The nanobody covered a largely helical, hydrophobic surface, bordered by acidic residues, on an RNA polymerase sigma factor 70 region 4 type 2 domain-containing protein from an Actinomycetes bacterium. All structures were computed, and the effect of each change was estimated from those models rather than measured.

Target sequence: MVDALWRAIDRLDLDLKLAILLRDVAGFSYSEIGEILEITLPTVKWRIYKAREGVQLALARQGLTPATDDEQAAATG

Starting nanobody: QVQLQESGGGLVQAGGSLRLSCAASGRTSGILAMGWFRQAPGTEREFVAAIIRSSGRTYYADSVKGRFTISIDKAKNTVYLQMNSLKPEDTAVYYCAAIVREASGEHQLYWGQGTQVTVSS

The predicted pose of the binder on its target:
Amino acid sequence: MVDALWRAIDRLDLDLKLAILLRDVAGFSYSEIGEILEITLPTVKWRIYKAREGVQLALARQGLTPATDDEQAAATG
Amino acid sequence: QVQLQESGGGLVQAGGSLRLSCAASGRTSGILAMGWFRQAPGTEREFVAAIIRSSGRTYYADSVKGRFTISIDKAKNTVYLQMNSLKPEDTAVYYCAAIVREASGEHQLYWGQGTQVTVSS
Repeated sequence: MVDALWRAIDRLDLDLKLAILLRDVAGFSYSEIGEILEITLPTVKWRIYKAREGVQLALARQGLTPATDDEQAAATG
Repeated sequence: QVQLQESGGGLVQAGGSLRLSCAASGRTSGILAMGWFRQAPGTEREFVAAIIRSSGRTYYADSVKGRFTISIDKAKNTVYLQMNSLKPEDTAVYYCAAIVREASGEHQLYWGQGTQVTVSS
């Protein structure tokens, strides 16, 4: 499952990818990330939230239910 | 584009030391920060250390604090990782990484090819 996380991160836009990598993989604080990337704290927070949203969406695509009930039109029975 | 070449890896006994180097070439003027990650077989790549090029400020993973020291030679665009008091748990492929502000204004992350460090007991 860890490889799926890394693949999801790789598909993010560069700015979002760097923010989530620094925050969730490397463990930097928001202020440290702002220093490293030379961006404002509000921008750091926004990028992390958007990056996490993007990762969650990518992981959800892999979790498409195989039980789409193949609803049989049983009416005719 | 930026290219990163690691060197200095090898086999060392527990308690020993190694010094890794990572030379950046290409369009290096946009480098904001350089650092090291490592990956042991069967594990995720983990952060080790980083240095901000302009300020020289350093950051370390808790697992290496007090044992590893990162430094930079700005003139050579080369970052070093001095690894002291090495433990078998430090065995991994060590990857250099660079955060670069491209001419477009976007940030990019570049990785080196990795250098093997093996610490025997």

Residues were numbered sequentially along each chain, not by an antibody scheme, and changes always refer to the binder. Each variant was made from and compared with the reference, the best design up to that point.

## Variant 1

Three changes were made: L to F at position 32, R to I at 57 and L to W at 109. The predicted outcome was a large decline in binding. In the reference, binder L32 lay against target L37, R57 formed a salt bridge with target E35, and L109 met target L18 and L21. The variant had no reliable pose, possibly reflecting added bulk or the lost charge.

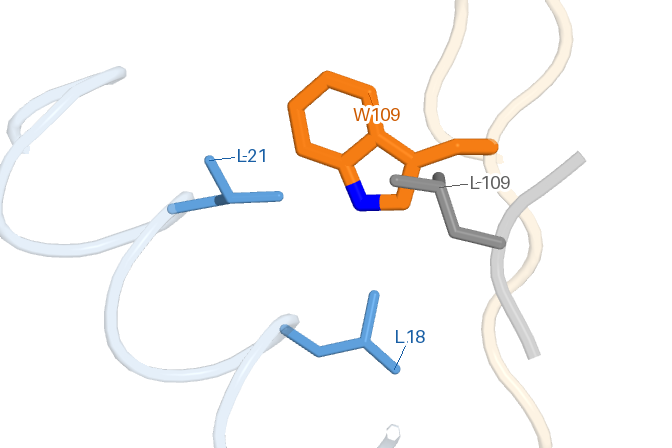
L to W at position 109 beside target L18 and L21, with the old side chain gray, the new one orange and target residues blue. In every panel, a dashed line is a polar contact in that particular model; the text goes by what most predictions agree on, which may be fewer bonds.

## Variant 2

When I to G at position 99 and R to K at 101 were introduced, predicted binding was greatly weakened. Both sites were in CDR3, where I99 had rested on target L18 and L22 and R101 had paired with target E38. No dependable pose emerged. Lysine kept the charge, whereas glycine removed a hydrophobic side chain and may have loosened the loop.

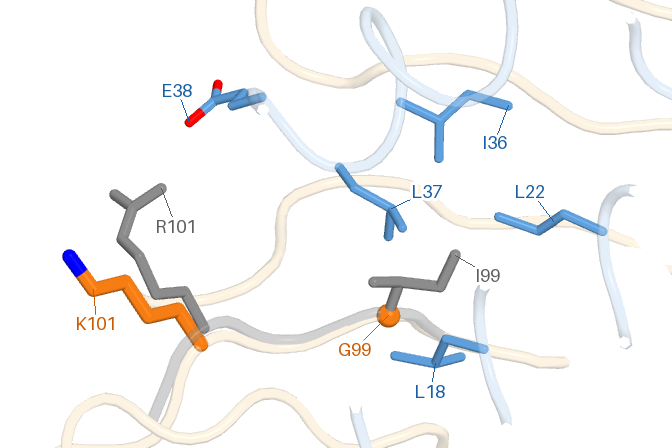
I to G at 99 and R to K at 101, overlaid on the earlier pose near target L18, L22 and E38.

## Variant 3

L to K at position 32, in CDR1, amounted to a downgrade in modelled binding. The leucine had contacted target L37, and the lysine variant could not be placed with confidence. A charge may have been poorly accommodated at that hydrophobic contact in this reference.

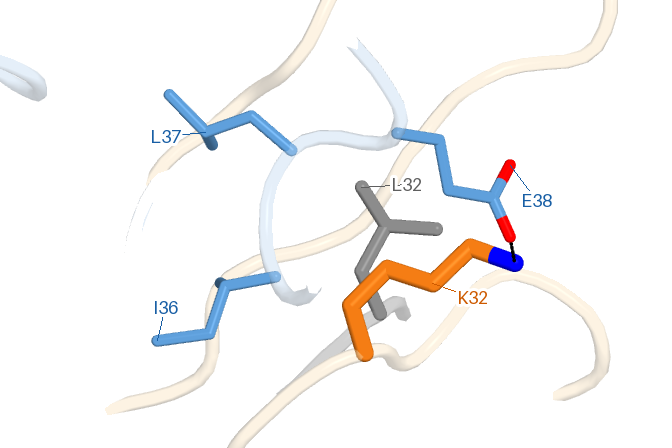
L to K at 32, with target I36, L37 and E38.

## Variant 4

For L to Y at position 32 with H to M at 107, the predicted consequence was a large loss. Binder H107 had touched target L18 and L37 and hydrogen-bonded to the L37 backbone. Methionine lacks the ring's polar groups, and tyrosine added bulk beside the same target leucine, but the uncertain pose left the cause open.

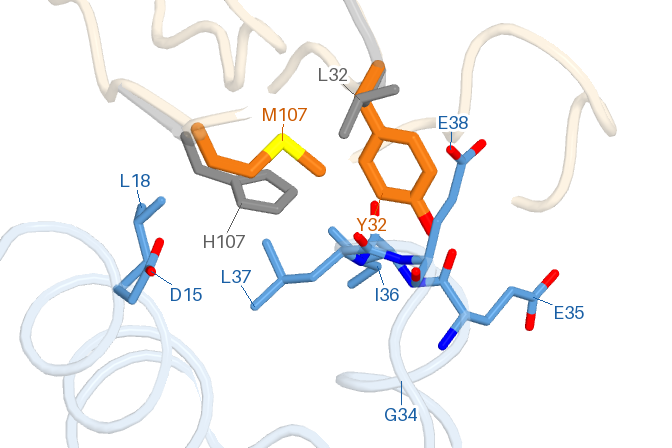
L to Y at 32 and H to M at 107, overlaid on the earlier pose near target L18 and L37.

## Variant 5

Two side chains were shortened: I to V at position 52 and Q to N at 108. The computed outcome was an improvement, and this variant became the reference. Binder I52 had lain against target E35 and I36, whereas valine only grazed I36. N108 brushed target L14 and L18, where glutamine had rested on L14. Binder H107 gained a backbone hydrogen bond with target D15, although binder E106 came near that like charge. The shorter residues may have let the loops settle differently.

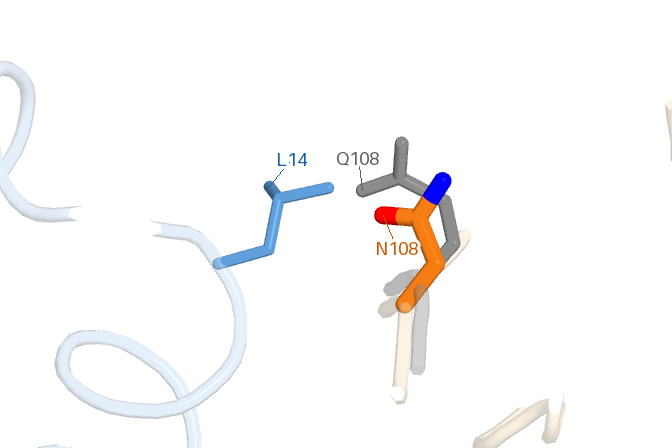
Q to N at 108, beside target L14.

## Variant 6

With I to F at position 99 and L to R at 109, predicted binding was much weaker. Binder I99 had contacted target L18, L22 and L37, and L109 had contacted L18. No reliable pose was found, and either a rigid ring or a charge could have disturbed this leucine patch.

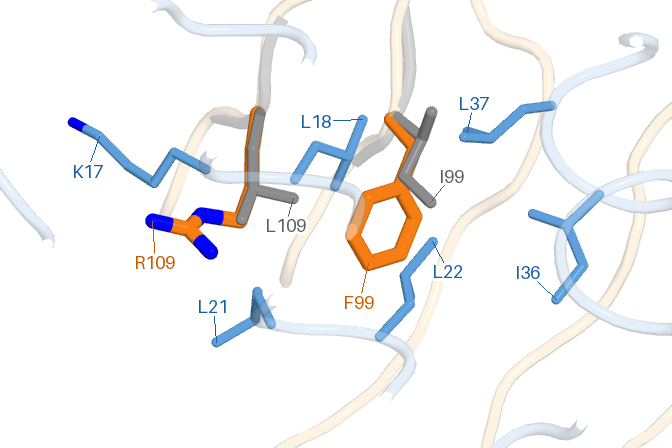
I to F at 99 and L to R at 109, overlaid on the earlier pose near target L18, L21 and L22.

## Variant 7

A to V at position 33, R to W at 53 and R to N at 57 together upgraded modelled binding and were carried forward. Valine pressed against target I36, which alanine had only grazed. Position 53 had no stable contact before or after, and position 57 exchanged its salt bridge with target E35 for a faint contact with target E32.

The pose also shifted. Binder L32 moved from target L37 to I36, framework F37 met target W6, and framework Q39 hydrogen-bonded to target D3. Binder F47 left target F28, and E106 no longer approached target D15. The gain could not be assigned to any one change.

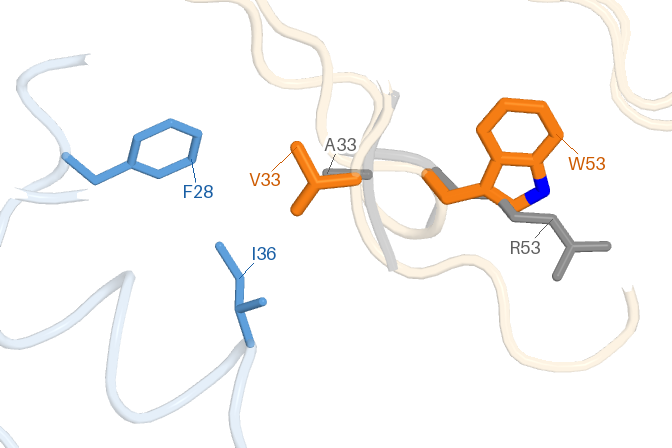
A to V at 33 and R to W at 53, with target F28 and I36 and the old binder overlaid on the new pose.

## Variant 8

Combining L to V at position 32, Y to I at 59 and N to P at 108 brought a large predicted loss. These residues had contacted target I36, F28 and L14, respectively, and Y59 had also hydrogen-bonded to target E32. The pose became uncertain. Isoleucine could not supply that bond, and proline may have distorted CDR3.

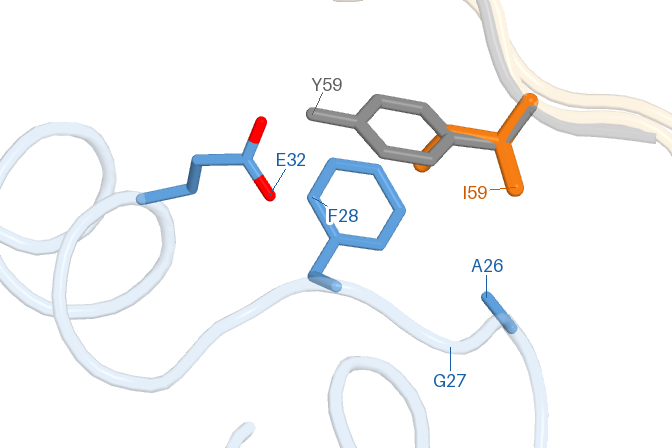
Y to I at 59, overlaid on the earlier pose near target F28 and E32.

## Variant 9

L to K at position 32 was made again. The predicted outcome was an improvement, and the change was retained. Lysine kept the leucine's contact with target I36 and added a salt bridge to target E38, although binder H107 lost contact with target L18. The contrast with variant 3 suggested that the shifted pose let lysine use both its hydrocarbon stem and its charged tip.

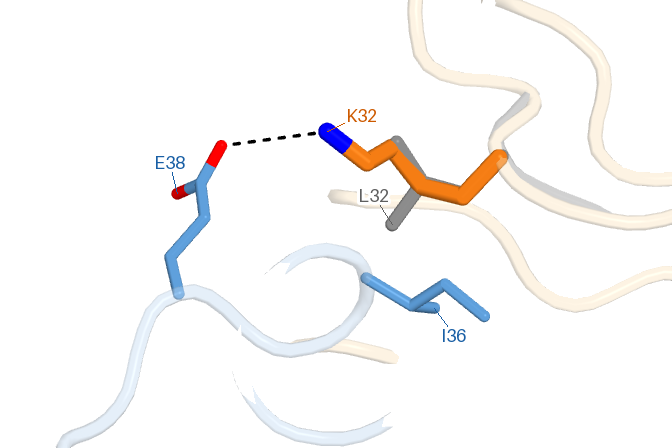
L to K at 32, with target I36 and E38.

## Variant 10

When R to N at position 101 and L to Y at 109 were introduced, modelled binding fell sharply. Leucine had only skimmed target L14, K17, L18 and L21, whereas tyrosine lay against the first three and hydrogen-bonded to K17. At position 101, the salt bridge with target E38 became a hydrogen bond. The added contacts may not have repaid the lost charge pair.

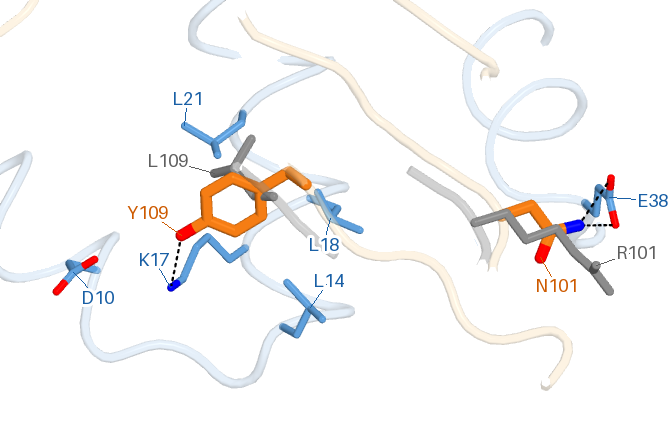
R to N at 101 and L to Y at 109, with target L14, K17, L18 and E38.

## Variant 11

A to G at position 50 with L to E at 109 was a large downgrade in predicted binding. Glycine lost the alanine's contact with target F28. Glutamate replaced the leucine's light contacts with a salt bridge to target K17, but also approached target D10. Repulsion there, or the missing methyl group, may have outweighed the bridge.

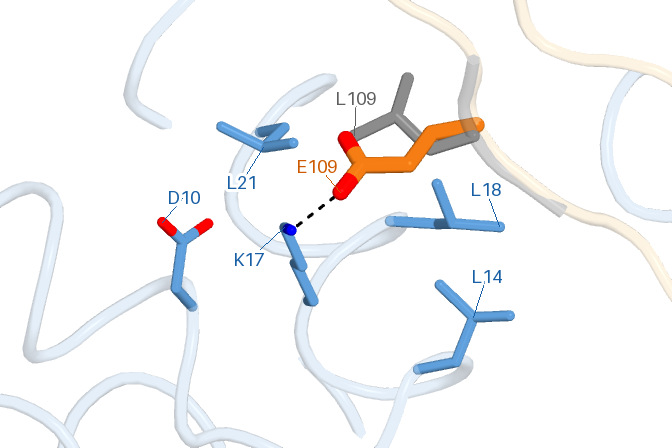
L to E at 109, with target D10, K17 and neighbouring leucines.

## Variant 12

For I to F at position 99, R to N at 101 and H to R at 107, the computed consequence was a large loss. These residues had held target L18 and L22, the E38 salt bridge, and L37 and the I36 backbone, respectively. With three CDR3 contact sites altered and no trustworthy pose, the effects were inseparable.

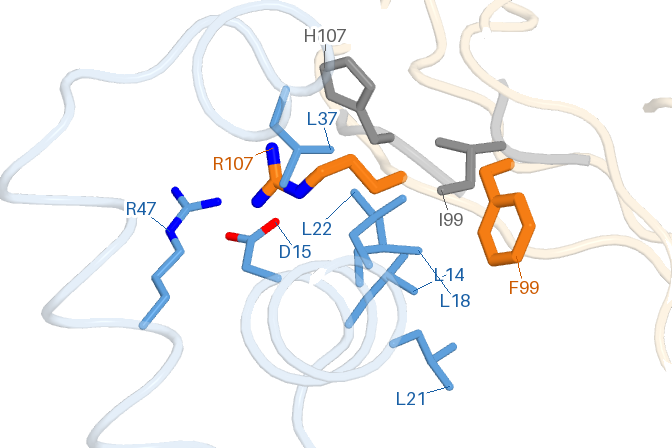
I to F at 99 and H to R at 107, overlaid on the earlier pose near target L18, L22 and L37.

## Variant 13

The changes were M to T at position 34 and E to Q at 106. The predicted outcome was an improvement, and both were kept. Neither original residue had a stable target contact, nor did threonine, while glutamine just reached target L14. These contacts explained little, though removing a negative charge may have suited the acidic surroundings.

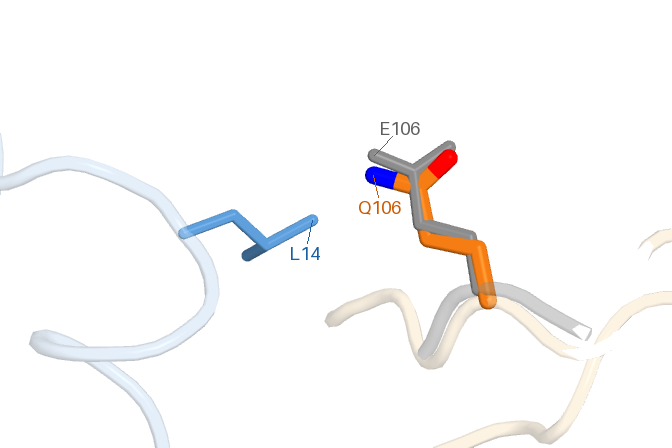
E to Q at 106, beside target L14.

## Variant 14

When V to Y at position 52 and I to Y at 99 were introduced, predicted binding was greatly weakened. Valine had rested on target F28, and isoleucine on target L18 and L22. The variant had no dependable pose, perhaps because these sites lacked room for aromatic rings.

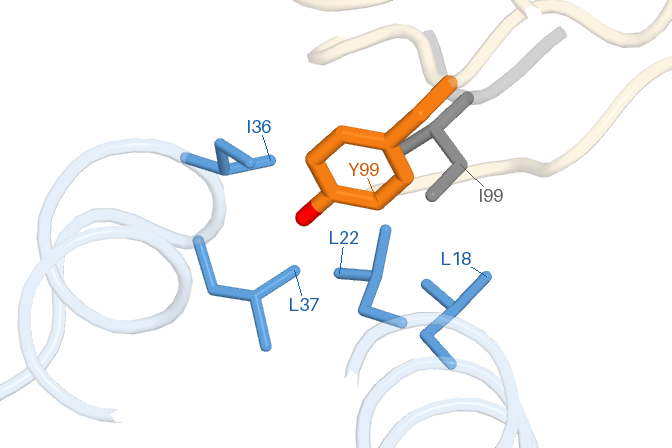
I to Y at 99, with target L18, L22, I36 and L37.

## Variant 15

N to H at position 57, R to L at 101 and N to D at 108 together downgraded modelled binding. Histidine lost the faint contact with target E32, leucine could not keep the salt bridge with target E38, and aspartate only brushed target L14, on which asparagine had rested. Binder L109 gained contact with target L18, apparently too little to compensate.

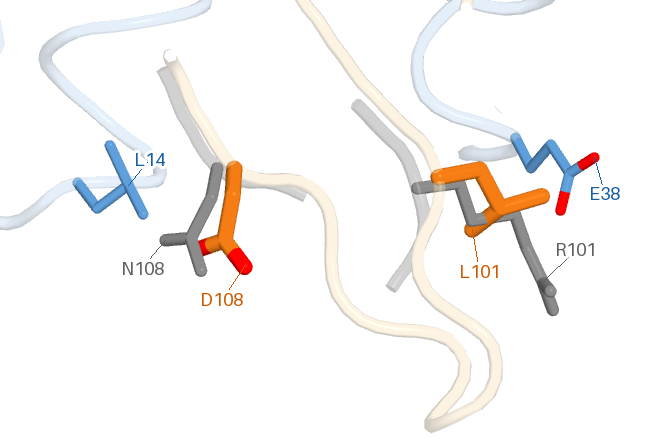
R to L at 101 and N to D at 108, with target L14 and E38.

## Variant 16

Y to F at position 59 with R to P at 101 produced a large predicted loss. The pair removed the hydroxyl available to bond with target E32 and the charge that had paired with target E38. Proline also constrains the backbone. No reliable pose remained to distinguish these effects.

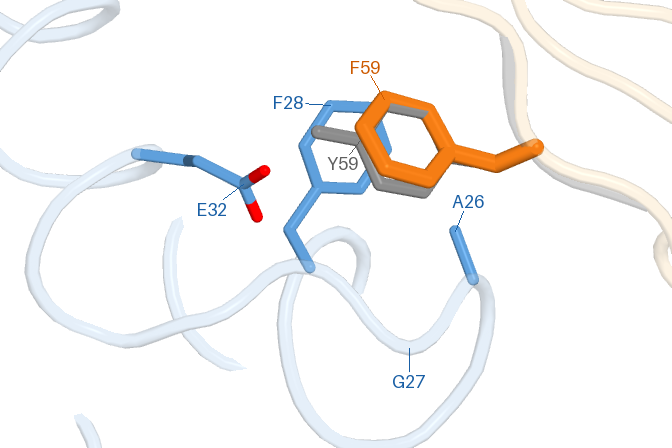
Y to F at 59, overlaid on the earlier pose near target F28 and E32.

## Variant 17

The changes were K to R at position 32 and Y to I at 59. The computed outcome was a steep decline in binding, with an uncertain pose. Arginine preserved the charge that had faced target E38, though with a bulkier tip. Isoleucine lacked the ring and hydroxyl that had engaged target F28 and E32, plausibly the greater disruption.

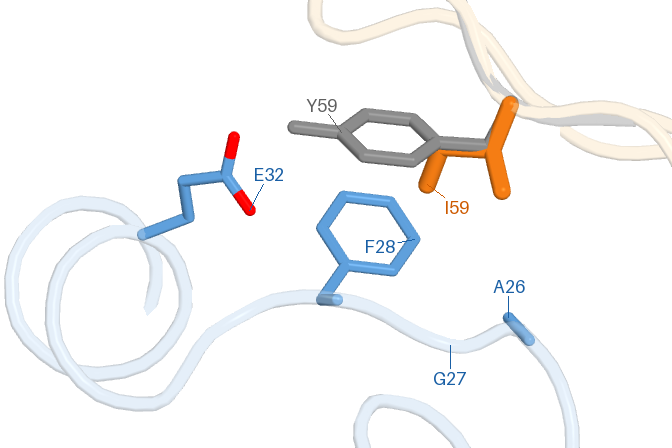
Y to I at 59, overlaid on the earlier pose near target F28 and E32.

## Variant 18

When S to D at position 29, S to N at 55 and H to F at 107 were introduced, predicted binding was essentially unchanged, and the reference was kept. Positions 29 and 55 stayed clear of the target. Phenylalanine gave up the hydrogen bond to the target I36 backbone but lay across I36, L37 and E38, while binder L109 gained contact with target L18. Broader packing may have balanced the lost bond.

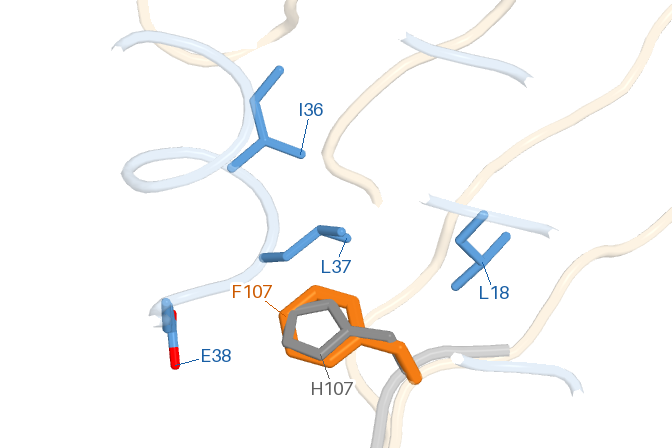
H to F at 107, with target L18, I36, L37 and E38.

## Variant 19

K to L at position 32, V to I at 52 and Q to E at 106 were together a large downgrade in modelled binding. Leucine lost the salt bridge with target E38 and only grazed target I36, and glutamate lost the slight contact with target L14. Isoleucine added target I36 to its F28 contact, and binder L109 gained target L18. Consistent with variant 9, the charge pair appeared more valuable than this extra packing.

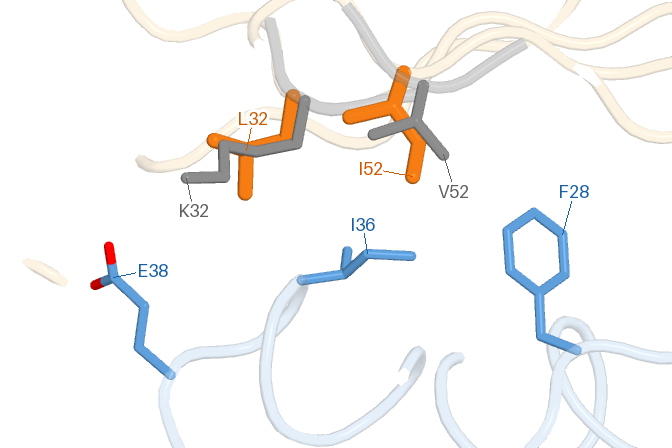
K to L at 32 and V to I at 52, with target F28, I36 and E38.

## Final design and preferences of the target

Variant 13 was the best design overall, with a confidently modelled interface and far better predicted binding than the start. It carried K32, V33, T34, V52, W53, N57, Q106 and N108.

Final nanobody: QVQLQESGGGLVQAGGSLRLSCAASGRTSGIKVTGWFRQAPGTEREFVAAIVWSSGNTYYADSVKGRFTISIDKAKNTVYLQMNSLKPEDTAVYYCAAIVREASGQHNLYWGQGTQVTVSS

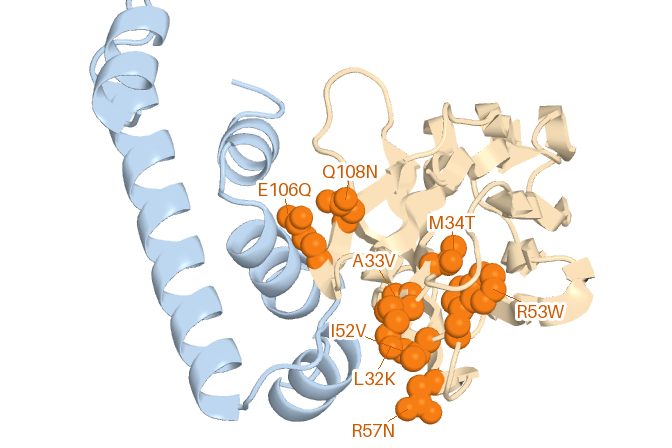
The whole final complex, with the target pale blue, the binder pale orange and side chains differing from the start as orange spheres.

The predictions favored compact hydrophobic side chains against the target's nonpolar surface: binder I99 on L18 and L22, V33 on I36, and A50 and V52 on F28. At the acidic border, they favored binder K32 and R101 paired with target E38, and Y59 spanning target F28 and E32. Position 107, beside target I36 and L37, accepted histidine or phenylalanine, and N108 rested on target L14. The framework, never varied, completed the interface: F37, R45 and W111 met target W6, F47 met target V25 and A26, and Q39 bonded to target D3.

The models argued against glycine or aromatic rings at position 99, aromatic or charged residues at 109, and replacing Y59 or R101, although all of these were tested alongside other changes. Only lysine at 32 was tested alone, and its predicted benefit appeared only after the pose had shifted.